The target is an Hpt domain-containing protein from an unclassified Sphingomonas.

Target sequence: MEDDFTRMLADRFRTRAASDYSGLLDALQANDLERVFALSHALSGTAGTLGFPEISKHAENLERAVDAGQTDVWQVAYPLVEALRALSCGTDGS

Starting minibinder: MPKRKVTEEDLERYKEIERRLEAAGSVEELFEEARKAIEILEQLEYKNDAAENIKAIINFKPTNLELVRKKLLSAVRTLIKDAELELRKQ

Modelled complex:
């Protein structure tokens, strides 16, 4: 039961990973920092709830960098982008 | 019906829900408090995933009190941060 509950939550996040990846990448490529902030804020909360604490931390780091006024955020963004990409590739392994 | 903007009162209600989630002695109490958070969010004109995540948790009917508490606290803390952000825009 507890393993099934944890798996259900993780599957919810995995289902959206490709969309989150594409949206974040689009915002970064457009240098749309307001959207990067909004996406990273949402990911920090949702990833934490659904059982991805590393992704949540990466998103928090990016959120804080944007909130602090950093304009070149790619170095901070890369761990989040990579983690989302990895989840996107893994959703069709079965 | 038109939805409304978030208010300082909504933020205080989310914080009270957080406190009650921390103190709850049963999964049923946790669900009651979490449903209050959904009711508030559904009146608001902005969207976020927390309501759908909370609904999924309740519908699964998990029984581990501390795990459920942890997940619902995480979701409600996200609602608090969302409300703070929205109030900052206003």
């Amino acid at each position: 039961m507890e393993d099934d509950f944890t798996r259900m939550l993780a599957d919810r996040f995995r289902t959206r990973a490709a969309s989150d990846y594409s949206g974040l990448l689009d915002a970064l490529q457009a240098n749309d920092l307001e959207r990067v902030f909004a996406l990273s804020h949402a990911l920090s909360g949702t990833a934490g709830t659904l059982g991805f604490p590393e992704i949540s931390k990466h998103a928090e780091n990016l959120e804080r960098a944007v909130d602090a006024g950093q304009t070149d955020v790619w170095q901070v963004a890369y761990p989040l982008v990579e983690a989302l990409r990895a989840l996107s590739c893994g959703t069709d392994g079965s | 019906m038109p939805k409304r903007k978030v208010t300082e009162e909504d933020l205080e209600r989310y914080k009270e829900i957080e406190r009650r989630l921390e103190a709850a002695g049963s999964v049923e109490e946790l669900f009651e408090e979490a449903r209050k958070a959904i009711e508030i969010l559904e009146q608001l004109e902005y969207k976020n995933d927390a309501a759908e995540n909370i609904k999924a948790i309740i519908n699964f009917k998990p029984t581990n009190l501390e795990l459920v508490r942890k997940k619902l606290l995480s979701a409600v803390r996200t609602l608090i941060k969302d409300a703070e952000l929205e109030l900052r825009k206003q």

All structures and binding effects described here are computed predictions, not experimental findings.

How would you describe the impact of F60Y+S74N on binding?

Prediction: Negative, most likely, so the starting design remains the running best. On the binder's third helix, Tyr60 keeps the phenylalanine's place against target Asp4, Phe5 and Met8 and adds a hydrogen bond to the Phe5 backbone. On the fourth helix, Asn74 gives up the serine's hydrogen bonds to target Thr49 and bonds to the Gly48 backbone instead. That trade may be the cost, though either swap could be responsible.

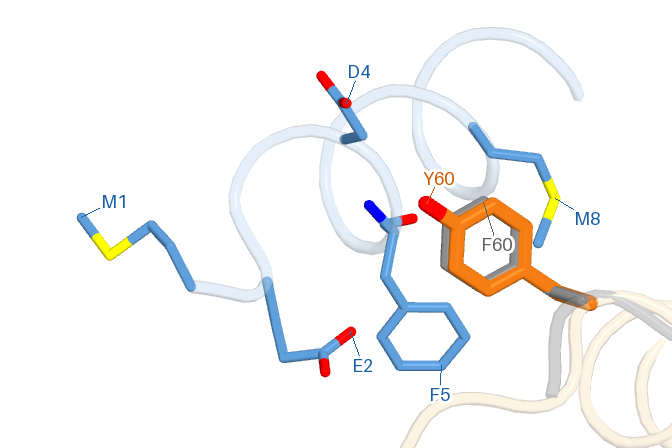
F60Y beside target Asp4, Phe5 and Met8, with the old side chain in gray, the new one in orange and target residues in blue. Here and below, any dashes link polar atoms that lie close in one sampled model; the description keeps to bonds found in a majority of the models.

What happens to binding if we go with L67D+R88L?

Prediction: It gets much weaker. Both swaps are on the fourth helix. Leu67 rests against target Phe5, whereas aspartate hardly reaches the ring and brings a charge to a greasy surface. Replacing Arg88 with leucine removes a salt bridge to the target's Asp67. The binder's Asn64 also lets go of target Glu2, and its Lys71 loses a hydrogen bond to the target's Thr49 backbone.

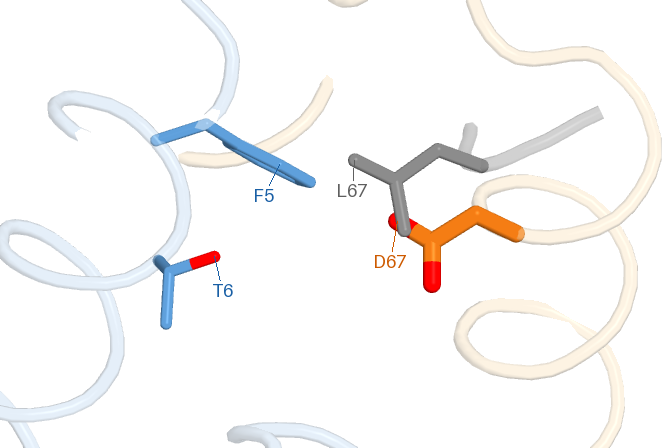
L67D near target Phe5 and Thr6.

K81Y+D82S: keep or toss, binding-wise?

Prediction: Toss; binding worsens. These fourth-helix neighbors face target His41. Tyr81 leans on the histidine, which the lysine only grazed, and Ser82 hydrogen-bonds to it as the aspartate did. The contacts do not explain the decline, though a neutral serine may be a poorer partner for histidine than a carboxylate.

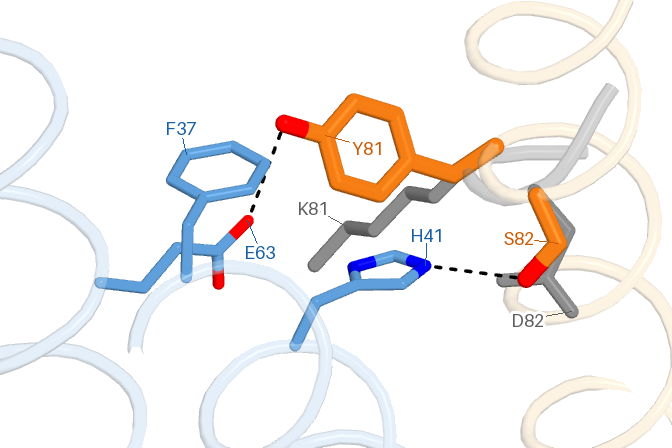
K81Y+D82S with target Phe37, His41 and Glu63.

Does the N53L+A75P variant bind the target less well than the running best?

Prediction: Yes, far less well, and the model cannot place it reliably. In the running best, Asn53 on the third helix hydrogen-bonds to target Arg12 and touches Leu50, and a leucine side chain cannot make that bond. Ala75 lies just beside target Thr49, in the middle of the fourth helix, where proline would probably disrupt the backbone.

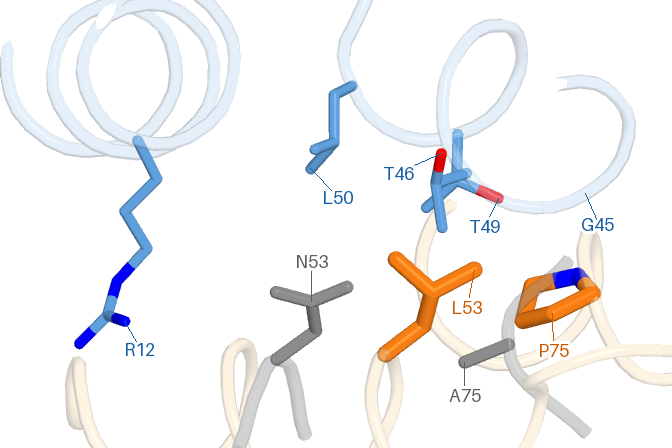
N53L+A75P with target Arg12, Thr46, Thr49 and Leu50.

How would you describe the impact of S74R+R88Y on binding?

Prediction: Negative, most likely. Arg74 leaves target Thr49, lying over Gly48 and reaching out to hydrogen-bond with target Ser56. Tyr88 forfeits the salt bridge to target Asp67 and finds no lasting partner. Between them, binder Thr78 comes away from target Gly45, and binder Leu85 from Phe37 and His41, suggesting that the fourth helix no longer sits flush.

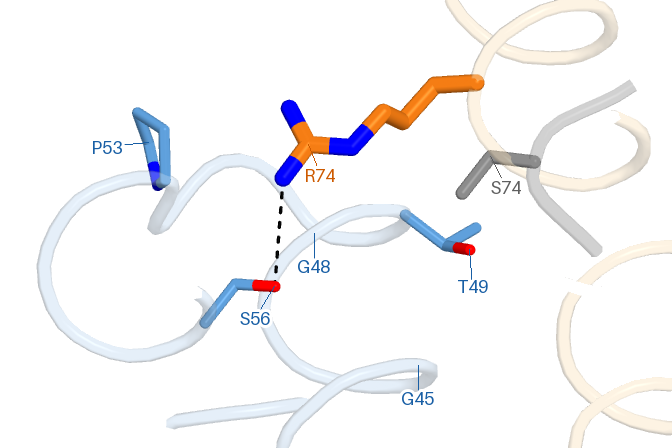
S74R with target Gly48, Thr49 and Ser56.

What happens to binding if we go with E8R+T78N?

Prediction: It improves, and this variant becomes the running best. On the fourth helix, Thr78 simply rested on target Gly45. Asn78 keeps that contact and adds hydrogen bonds to the Gly45 backbone and to Thr49. Glycine leaves the backbone accessible, which suits an amide side chain. The gain comes even though binder Ser74 loses its bond to the Thr49 backbone and binder Arg88 loses its salt bridge. Position 8, on the first helix, makes no lasting contact before or after, so Asn78 is the likelier cause, although it is not tested alone.

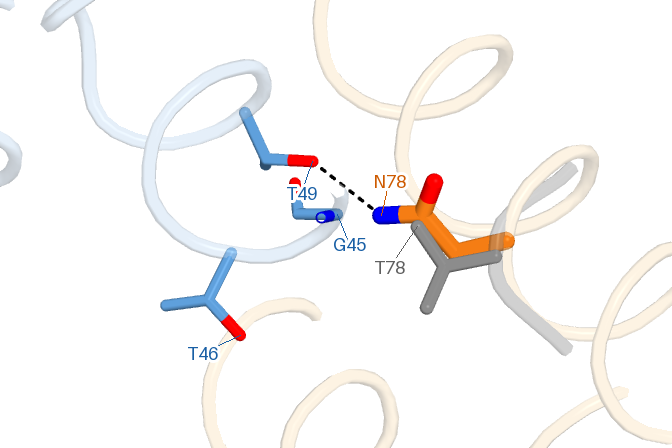
T78N with target Gly45, Thr46 and Thr49.

F60W+N64R: keep or toss, binding-wise?

Prediction: Either; binding is about the same, and the running best stands. Trp60 covers target Asp4, Phe5 and Met8 as the phenylalanine does, so there seems to be room for a larger ring. In the loop before the fourth helix, Arg64 touches target Glu2 just as the asparagine does, with no salt bridge despite the opposite charges.

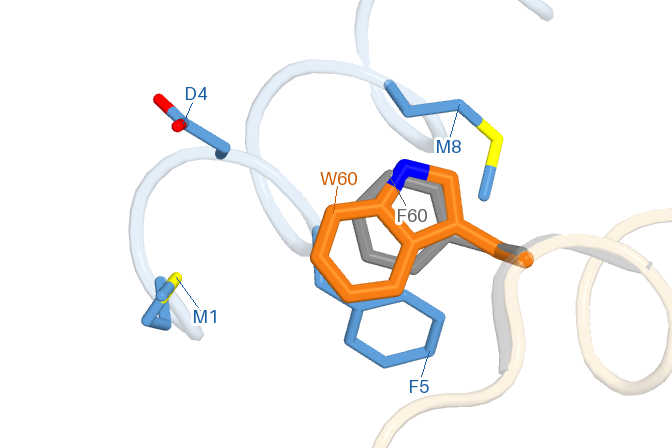
F60W with target Asp4, Phe5 and Met8.

Does the E52W+A56Q variant bind the target less well than the running best?

Prediction: Yes, less well. Both positions are on the third helix. Trp52 lies against target Arg12, which the glutamate only brushed, but Gln56 trades the alanine's contact with Arg12 for one with target Met8. Binder Asp49 also loses a hydrogen bond to target Thr46. The added bulk may crowd Arg12, which also loses a nearby negative charge.

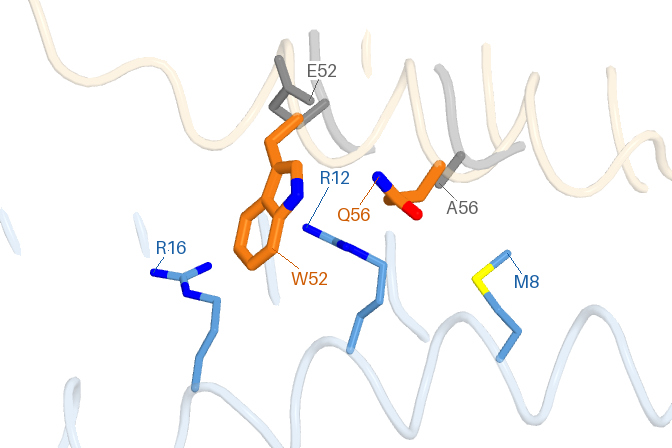
E52W+A56Q with target Met8, Arg12 and Arg16.

How would you describe the impact of E28A+D49E on binding?

Prediction: Negligible, most likely, and neither swap is carried forward. On the third helix, Glu49 reproduces the aspartate's salt bridge to target Arg16 and its hydrogen bond to Thr46, so an acid of either length appears to serve. Position 28, on the second helix, stays clear of the target.

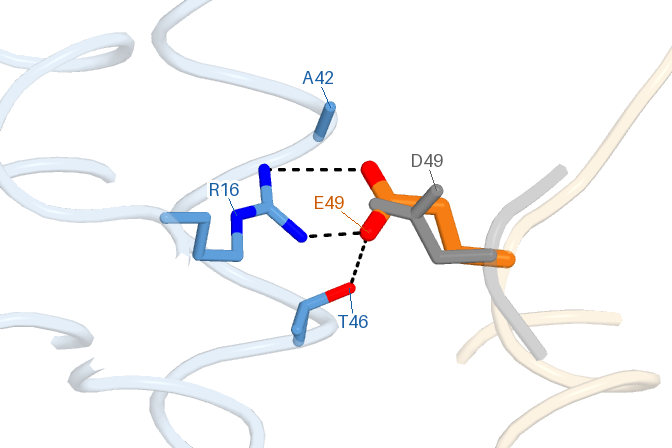
D49E with target Arg16, Ala42 and Thr46.

What happens to binding if we go with I57G+F60I?

Prediction: It gets much weaker, and no dependable bound structure emerges. In the running best, Ile57 and Phe60 both press on target Phe5 from the third helix. Glycine removes one side chain and may loosen the helix, while isoleucine replaces a broad ring with a smaller, branched group. Together they probably strip away much of the hydrophobic cover around Phe5.

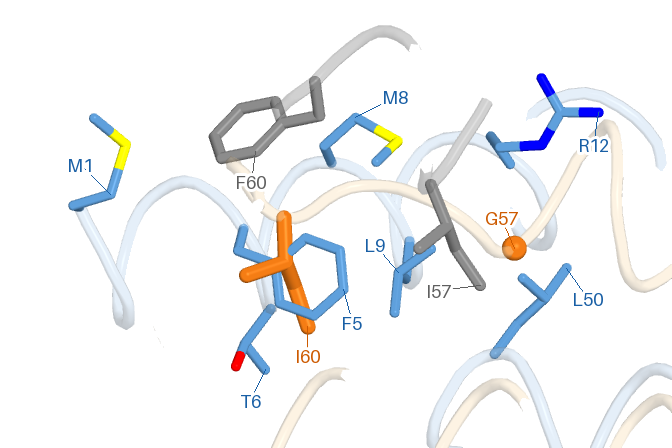
I57G+F60I laid onto the earlier design's pose, with target Phe5, Met8 and Leu9.

N48S+N59G: keep or toss, binding-wise?

Prediction: Keep; binding improves, making this the running best. Neither position 48, in the loop before the third helix, nor position 59, within that helix, has a lasting target contact before or after. The differences appear elsewhere: the backbone of binder Glu52 now hydrogen-bonds to target Arg12, binder Asn53 takes over from Asp49 in bonding to target Thr46, and binder Arg88 regains its salt bridge to target Asp67. A small shift in how the binder sits could account for this, but neither swap can be singled out.

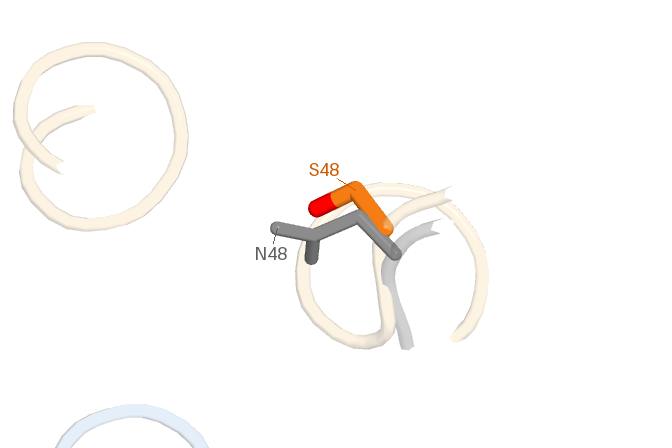
N48S, with no target residue close enough to be drawn.

Does the P62V+S74L variant bind the target less well than the running best?

Prediction: Yes, less well. Val62, in the loop after the third helix, touches target Phe5 as the proline does, though it may leave the loop less rigid. Leu74 still meets target Thr49 but cannot supply the serine's hydrogen bond, and a new contact between binder Ala56 and target Met8 does not compensate. Asparagine, arginine and leucine at 74 all lack that bond and all appear in poorer variants, which points to a preference for serine.

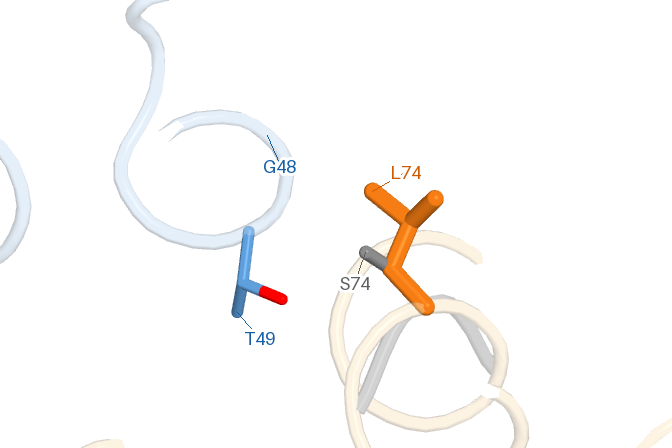
S74L with target Gly48 and Thr49.

How would you describe the impact of A56N+A75M on binding?

Prediction: Strongly negative, most likely. Asn56 stays against target Arg12, and Met75 makes fuller contact with target Thr49 than the alanine did. Binder Glu52 gains a salt bridge to Arg12, and binder Ile57 reaches target Leu9. However, the Glu52 backbone bond, the bond from binder Asn53 to target Thr46 and the binder's Arg88 salt bridge all disappear. Larger side chains at these alanine sites may push the helices out of position.

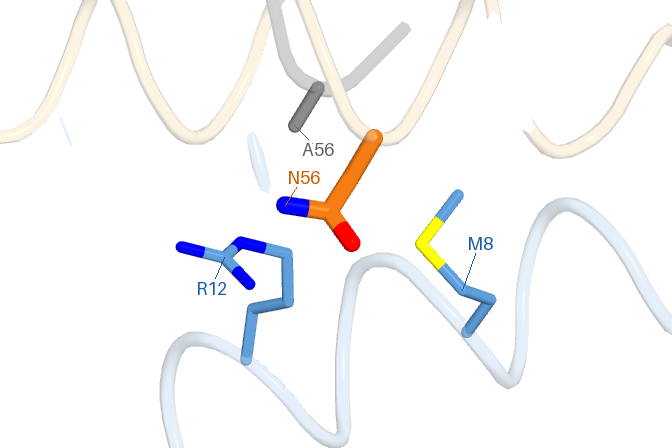
A56N with target Met8 and Arg12.

What happens to binding if we go with L67Y+L85V?

Prediction: Nothing really; it is roughly unchanged, so the running best stays. Early in the fourth helix, Tyr67 keeps the leucine's contact with target Phe5, reaches Glu2 and hydrogen-bonds to Thr6. Near the other end, the shorter Val85 holds on to target Phe37 but loses His41. A gain and a loss may cancel, or both may be minor.

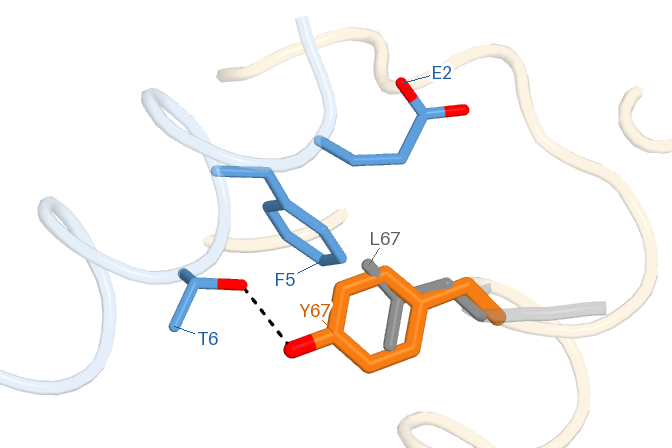
L67Y with target Glu2, Phe5 and Thr6.

F60K+N64R: keep or toss, binding-wise?

Prediction: Toss; binding worsens sharply, and the modelled placement is unreliable. The swaps replace Phe60, which covers target Asp4, Phe5 and Met8, and Asn64, which touches target Glu2. Since Arg64 was tolerated alongside Trp60, suspicion falls on Lys60, whose flexible, charged side chain is a poor substitute for a ring on this largely hydrophobic patch.

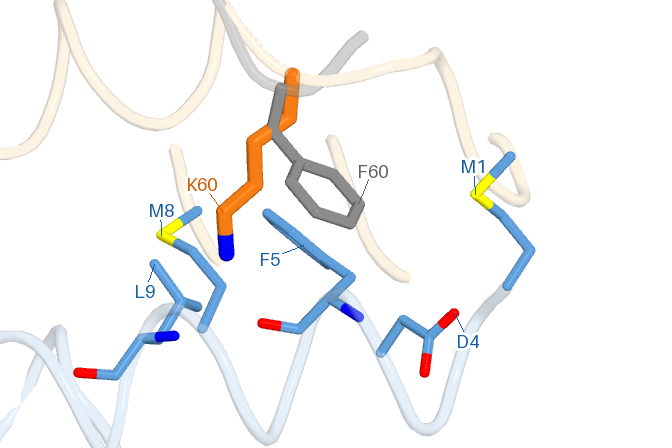
F60K laid onto the earlier design's pose, with target Asp4, Phe5 and Met8.

Does the F60K+A75S variant bind the target less well than the running best?

Prediction: Yes, far less well. Here Lys60 still touches target Phe5 and Met8 but loses the phenylalanine's contact with Asp4. Ser75, like the alanine, only skims target Thr49. A second steep drop with Lys60 strengthens the case for an aromatic residue, though the serine may contribute.

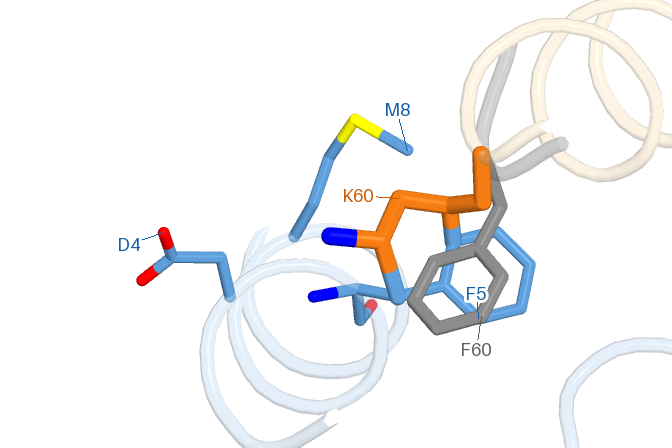
F60K with target Asp4, Phe5 and Met8, the old binder laid onto the new pose.

How would you describe the impact of A75H+R88S on binding?

Prediction: Strongly negative, most likely, with no trustworthy structure of the complex. His75 puts a ring where the alanine sat close to target Thr49, and Ser88 cannot form the arginine's salt bridge to target Asp67. An earlier variant improved while losing that bridge, so crowding at 75 is a plausible contributor.

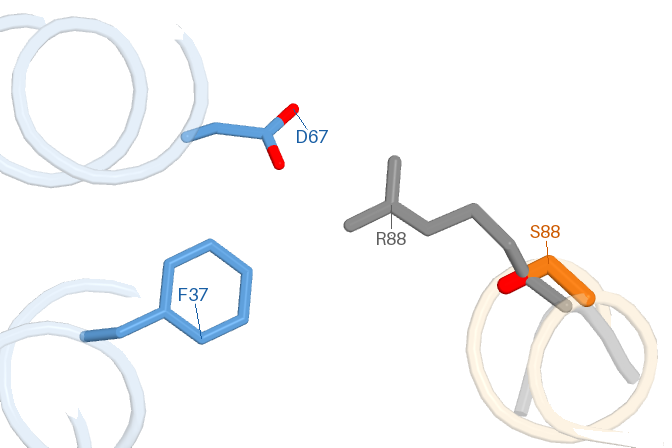
R88S laid onto the earlier design's pose, with target Phe37 and Asp67.

The best design overall carries E8R+N48S+N59G+T78N. It is predicted to bind far better than the starting design, with a confidently modelled interface.

Final sequence: MPKRKVTREDLERYKEIERRLEAAGSVEELFEEARKAIEILEQLEYKSDAAENIKAIIGFKPTNLELVRKKLLSAVRNLIKDAELELRKQ

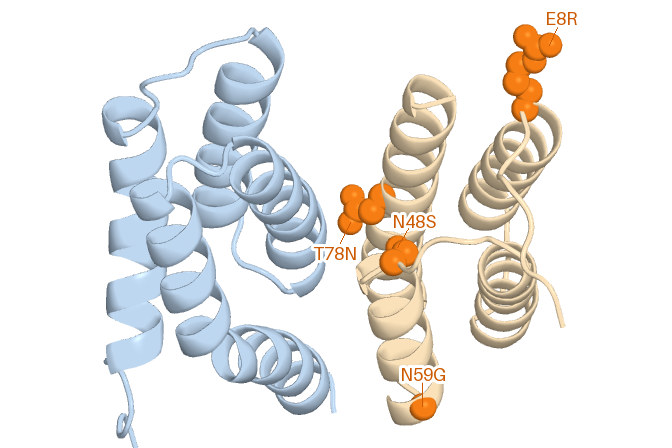
The final complex, with the target in pale blue, the binder in pale orange and side chains that differ from the start as orange spheres.

What does this target want from a binder?

The predictions favor a hydrophobic cradle for target Phe5, built from binder Ile57, Phe60, Pro62, Leu67 and the long side chain of Lys71. Position 60 does best as an aromatic, with tryptophan apparently able to replace phenylalanine, and position 67 seems to accept leucine or tyrosine.

Beside that patch, they favor well-placed polar groups. On the third helix, an acid at 49 pairs with target Arg16, and Asn53 bonds to target Arg12 and Thr46. On the fourth, Ser74 and Asn78 engage target Thr49 and the Gly45 backbone, Asp82 and Leu85 meet target His41 and Phe37, and Arg88 reaches target Asp67. Ser48 and Gly59 are worth retaining as a pair, although they make no lasting contact.

The predictions argue against lysine at 60, aspartate at 67, stripping side chains away from target Phe5, replacing Ser74 or Arg88, and putting anything larger than alanine at 56 or 75. Because every round pairs its swaps, these preferences for single positions remain inferences.